# Minibinder mutations against RNA polymerase subunit epsilon

The target is DNA-directed RNA polymerase subunit epsilon from Aerococcaceae.

Target sequence: MIFKVIYQETKDQVPQRELSKSLYIEGESRNEVIEKLTQKTPYNVEFIQELDGEHLAYEQEHNPDYQVVEL

Starting binder sequence: MSRAEWRRMLRTGGWRDEIIETARQTLEEQGLSSAEARRLAREIGLAVANRYERFIREEGKDDMGAFLHLMTEMGYDVFEYAKFRVRASQ

The predicted pose of the binder on its target:
């Protein structure tokens, strides 16, 4: 499954939407994705959304930088 | 979500209830009691849903992918707003 993850790169900033970043990652569950990110990145993960079907297609069409990250 | 469910949510406005439920779940995760979470969730969820109503009507009704994208954006806005409200009450 592909997940969209909304995160910030530093834990010391007040959370603000304009400072949030997103990435796409493959996992079998939300918990697996959280575990991978916790183990391999310093990111402050704020929101995780599973993408499939037309939602995934929409993200691929509307994000020219779309890329599934490998951790 | 099926295309039939998508059309039903647009027709009934059920997508607003989903946003309120997301707010309620977030507030419980932040430590609020079930009763307080339900009360505050309506305020937060409706405020966010009202901000997005135009986008749902103009973009989300004709493109299921756009609808689901907007639901994700609202879910994140609810998450941030809920965290802010809990901190402001301390």

Every structure and outcome here is a computational prediction, and none has been confirmed by experiment.

## G65R

Q: What consequence does G65R have for binding?

A: Predicted binding becomes weaker than for the starting design, our baseline. Gly65, in the binder's fourth helix, only grazes the target's Glu54, His55 and Tyr58. With arginine there, the binder cannot be placed reliably, perhaps because a long side chain lacks room.

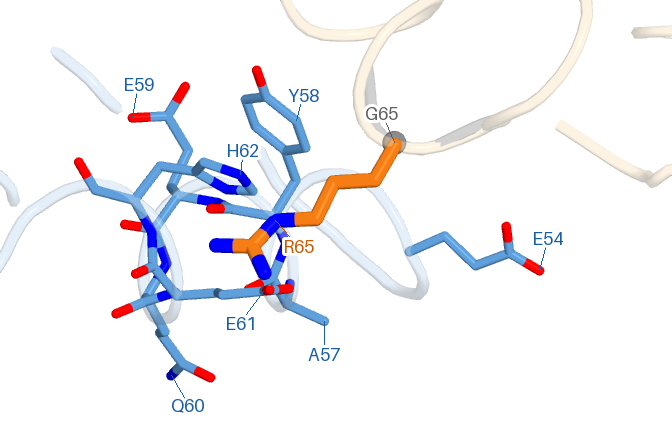
G65R overlaid on the baseline pose near target Glu54, Tyr58 and Glu59, with the old side chain gray, the new one orange and target residues blue. Each close-up shows one of several predicted models, with close polar atoms joined by dashes; a bond that most other predictions lack is treated as absent in the text.

## H69V and Y76V

Q: What happens when the binder carries H69V and Y76V?

A: Binding is predicted to deteriorate. In the baseline, His69 rests against target Tyr58 and hydrogen-bonds to Glu59. The binder's Tyr76 contacts target Ile6, Arg17 and Phe47 and hydrogen-bonds to Ser20 and Glu46. Valine side chains cannot make those bonds, though either mutation could be responsible.

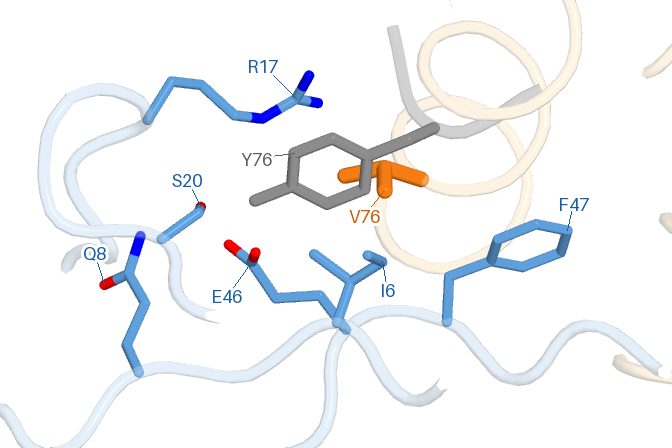
Y76V among target Ile6, Arg17, Ser20, Glu46 and Phe47.

## H69Y and Y76W

Q: Could H69Y with Y76W cost the binder some grip?

A: Yes, the modelled grip loosens, and no dependable arrangement emerges. Both positions stay aromatic, but the larger rings may disturb the hydrogen bonds to target Glu59, Ser20 and Glu46. Their separate effects are unknown.

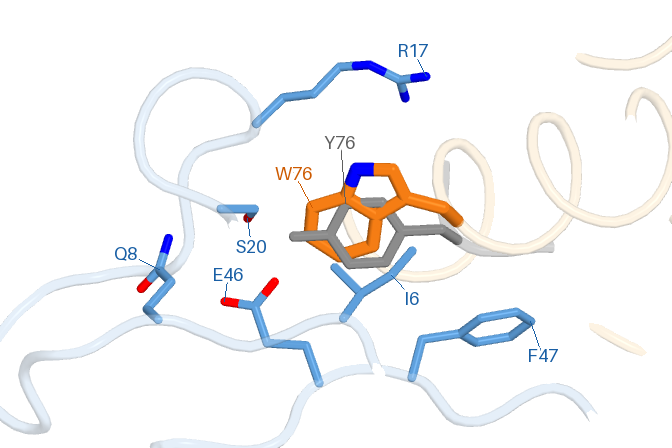
Y76W among target Ile6, Arg17, Ser20, Glu46 and Phe47.

## A66V

Q: What does A66V do to the interaction?

A: It loosens the predicted interaction. Ala66, in the binder's fourth helix, sets its methyl group against target Tyr58. Branched valine may be too bulky there, and it also suits helices less well.

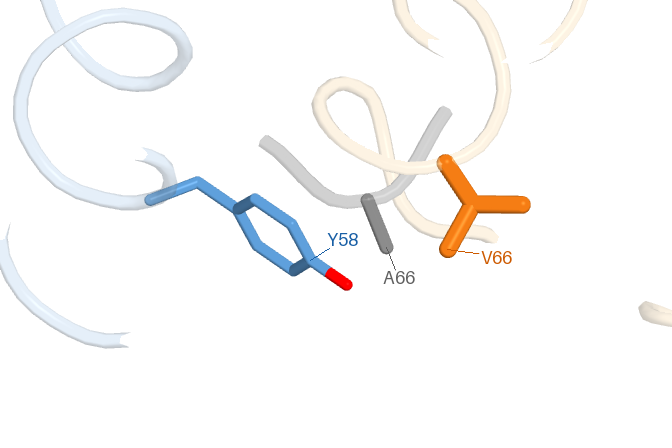
A66V overlaid on the baseline pose beside target Tyr58.

## D77A

Q: Verdict on D77A?

A: Detrimental, by prediction. The binder's Asp77 forms a salt bridge with target Arg17. Alanine has no charge to offer, which plausibly explains why the complex becomes uncertain.

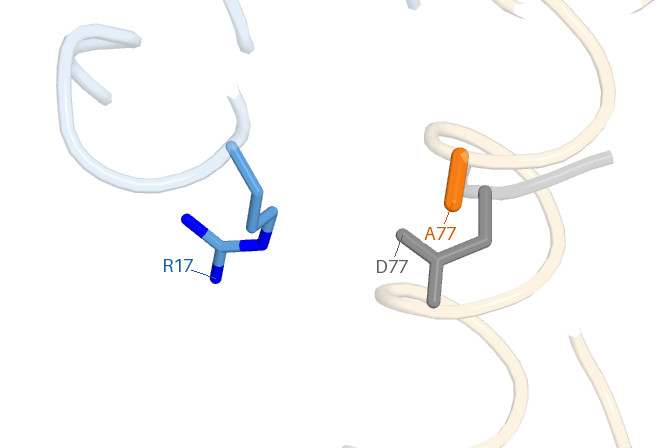
D77A beside target Arg17.

## A66P

Q: What consequence does A66P have for binding?

A: Computed binding becomes weaker. Proline lacks a backbone amide hydrogen and restricts the chain's geometry, so it may distort the helical turn where alanine meets target Tyr58.

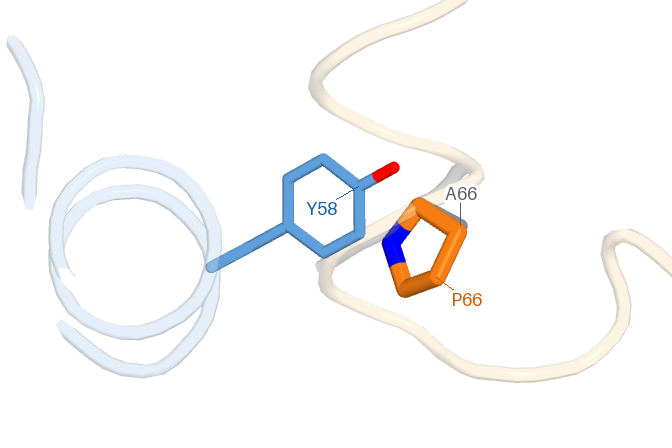
A66P beside target Tyr58.

## Y76L

Q: What happens when the binder carries Y76L?

A: Binding is expected to deteriorate. Leucine is hydrophobic but lacks tyrosine's reach and its hydroxyl for bonding to target Ser20 and Glu46. The likely problem is vacating that patch with nothing else to cover it.

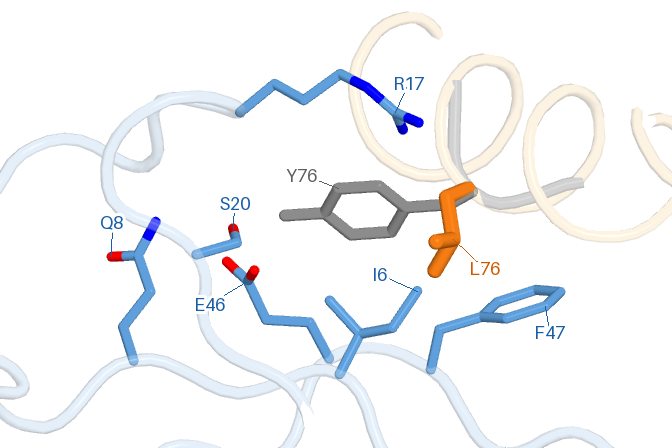
Y76L overlaid on the baseline pose near target Ile6, Arg17, Ser20, Glu46 and Phe47.

## A66M

Q: Could A66M cost the binder some grip?

A: Yes, the predicted grip loosens. Methionine is comfortable in helices, yet it loses to alanine as valine and proline do. Together, these designs suggest that space beside target Tyr58 is limited.

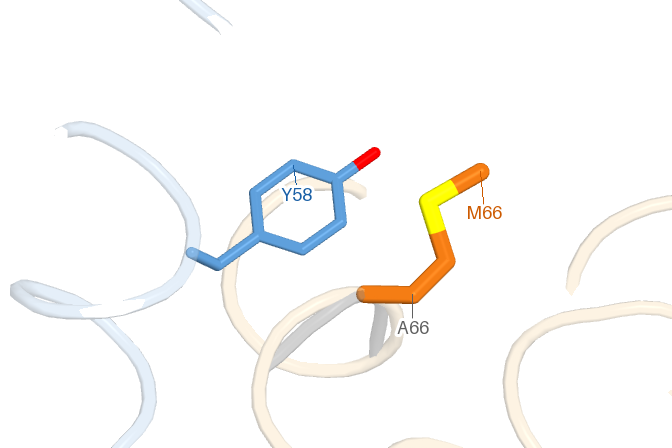
A66M beside target Tyr58.

## L68T

Q: What does L68T do to the interaction?

A: It loosens the modelled interaction. The binder's Leu68 leans against target His55. Shorter, more polar threonine probably covers that ring less well, although the structure is too uncertain to show it.

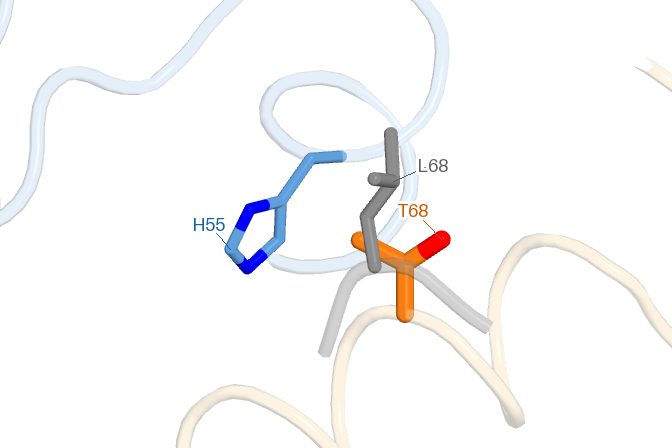
L68T beside target His55.

## D63L and G65D

Q: Verdict on D63L with G65D?

A: Detrimental to predicted binding. Asp63, in a binder loop, only brushes target Tyr58. Aspartate replacing Gly65 adds bulk and negative charge near target Glu54, so crowding or repulsion is plausible, but D63L may contribute too.

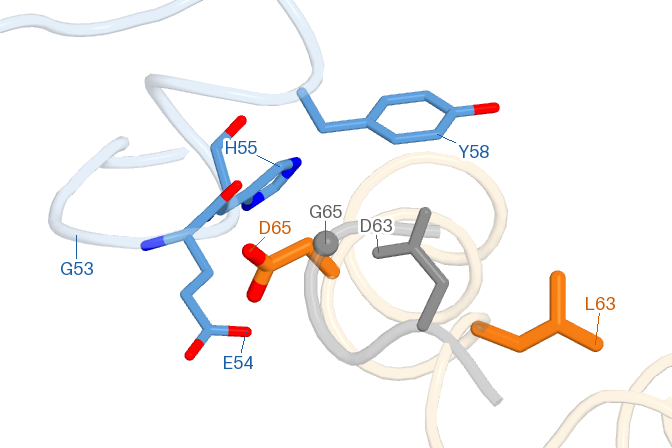
G65D and D63L overlaid on the baseline pose near target Glu54, His55 and Tyr58.

## H69Y and D77W

Q: What consequence do H69Y and D77W have for binding?

A: Predicted binding becomes weaker. Tryptophan cannot keep the salt bridge to target Arg17, and tyrosine may not reproduce histidine's fit against target Tyr58 and Glu59. Either could account for the decline.

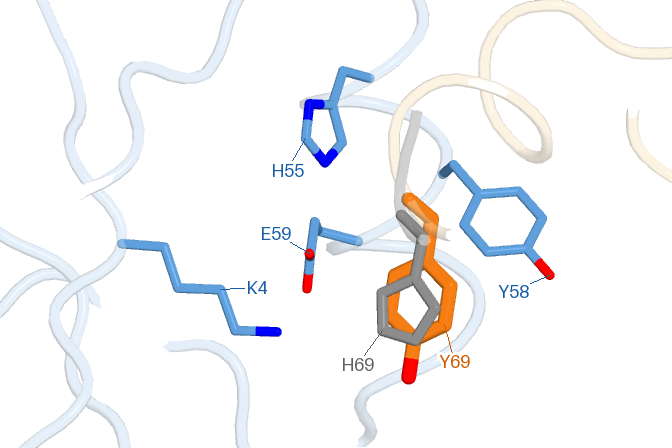
H69Y near target Lys4, His55, Tyr58 and Glu59.

## E73L

Q: What happens when the binder carries E73L?

A: Binding is predicted to deteriorate. The binder's Glu73 also pairs with target Arg17, and leucine removes that charge. As with D77A, the result suggests that this arginine prefers acidic partners. The starting design remains the baseline.

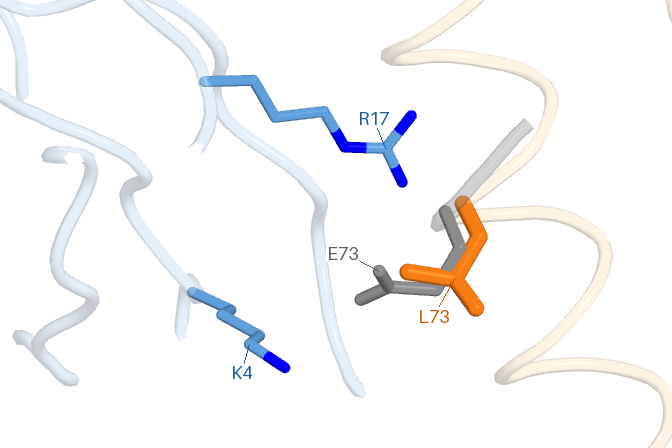
E73L near target Lys4 and Arg17.

## F84R

Q: Could F84R cost the binder some grip?

A: No, the predicted grip tightens, and this design becomes the baseline. Neither phenylalanine nor arginine touches the target consistently from this spot late in the fourth helix. Elsewhere, binder Glu73 gains a salt bridge to target Lys4, while binder Met64 loses contact with target Glu54. These distant shifts do not clearly explain the gain.

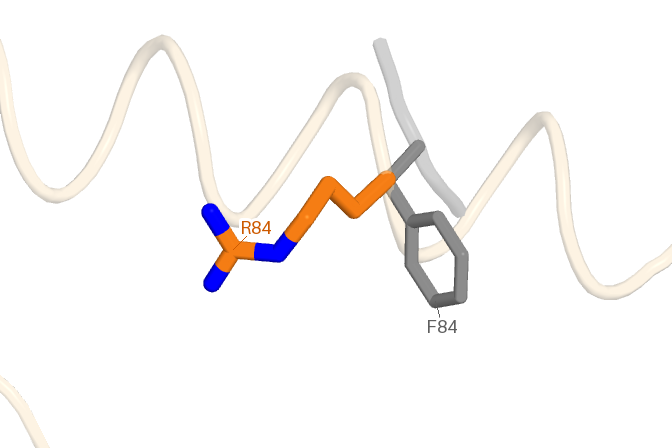
F84R, with no target residue close enough to be drawn.

## Y76A and E80F

Q: What do Y76A and E80F do to the interaction?

A: They tighten the predicted interaction greatly, and both join F84R in the baseline. Ala76 keeps only tyrosine's contacts with target Arg17 and Phe47. One helical turn along, Glu80 had placed a negative charge near target Glu46, whereas Phe80 nestles among target Ile6, Gln8, Pro15, Gln16, Arg17, Ser20 and Glu46. Binder Lys83 gains a salt bridge to that glutamate, and binder Met64 again touches target Glu54.

Alanine may make room for the new ring to take over tyrosine's patch, while losing Glu80 may relieve repulsion. Neither mutation is tested alone, so the credit belongs to the pair.

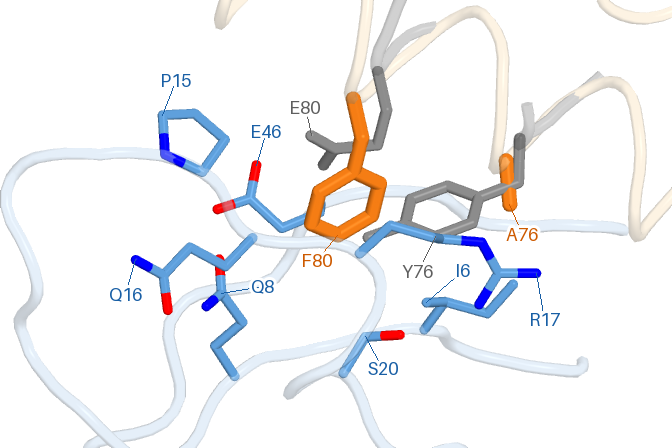
E80F and Y76A among target Ile6, Gln8, Pro15, Gln16, Arg17, Ser20 and Glu46.

## F79V

Q: Verdict on F79V?

A: Beneficial, by prediction, and it is carried forward. Valine retains phenylalanine's contacts with target Glu46 and Phe47. The binder's Thr72, Ala76 and Lys83 gain packing against target Phe47, Ile6 and Glu46, respectively. The smaller side chain may let the helix settle closer.

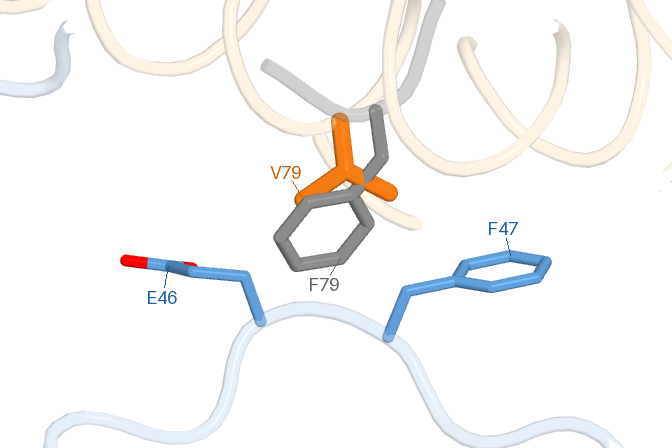
F79V beside target Glu46 and Phe47.

## F80D

Q: What consequence does F80D have for binding?

A: Computed binding becomes far weaker, so the baseline stands. Aspartate keeps only the ring's packing against target Arg17 and returns a negative charge to the vicinity of target Glu46. Binder Ala76 and Val79 lose target Phe47, and binder Lys83 stops packing against target Glu46. Lost surface and repulsion probably both matter.

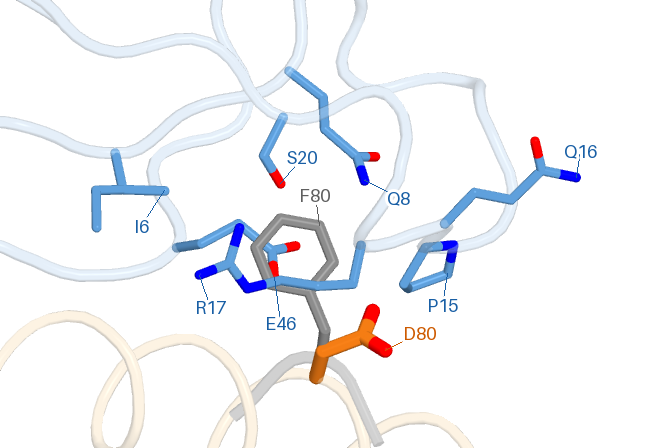
F80D among target Ile6, Pro15, Arg17, Ser20 and Glu46.

## F80P

Q: What happens when the binder carries F80P?

A: Predicted binding deteriorates sharply, and Phe80 stays. Proline reaches only target Pro15 and Arg17. Binder Asp77 gains packing against that arginine, but Ala76 loses it, and both Ala76 and Val79 part from target Phe47. With no charge introduced, the missing ring is a likely cause, possibly compounded by helix distortion.

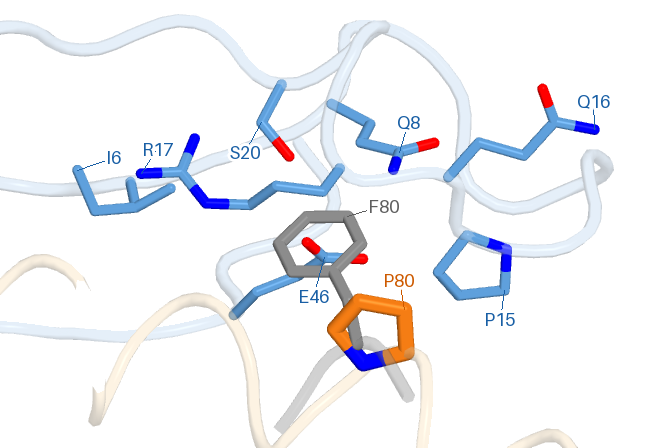
F80P among target Ile6, Pro15, Arg17, Ser20 and Glu46.

## The best design: Y76A, F79V, E80F and F84R

This combination ranks far above the start in predicted binding, and its interface is modelled with confidence.

Final sequence: MSRAEWRRMLRTGGWRDEIIETARQTLEEQGLSSAEARRLAREIGLAVANRYERFIREEGKDDMGAFLHLMTEMGADVVFYAKRRVRASQ

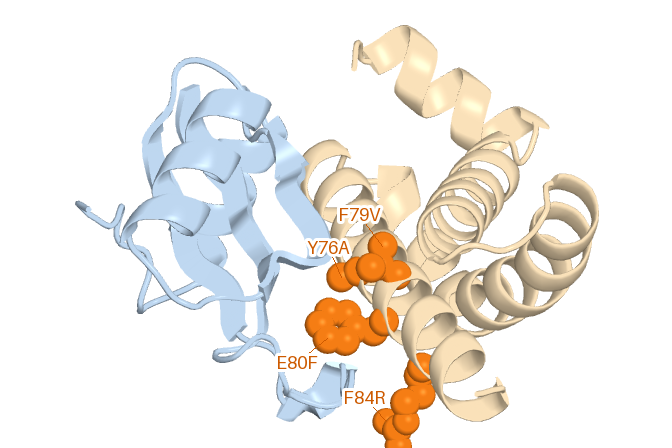
The final complex, with the target pale blue, the binder pale orange and side chains that differ from the start as orange spheres.

## What this target wants from a binder

The predictions favor an interface carried by the binder's fourth helix. Phenylalanine at 80 covers the target patch around Ile6, Pro15, Arg17 and Ser20, accompanied by small hydrophobic residues, Ala76 and Val79, against target Phe47. Acidic residues at binder positions 73 and 77 pair with target Arg17, while binder Lys83 complements target Glu46. Arginine is preferred to phenylalanine at 84, and in the final model it hydrogen-bonds to the backbone of target Pro15.

Facing the target helix that bears His55, Tyr58 and Glu59, the predictions favor keeping the binder's Gly65 and Ala66 small and Leu68 hydrophobic. His69 also seems worth keeping for its hydrogen bond, though it is only changed alongside other mutations.

They disfavor bulk at binder positions 65 and 66, proline at 66 or 80, loss of the acids facing target Arg17, negative charge beside target Glu46, and removing Tyr76 without another ring to cover its patch.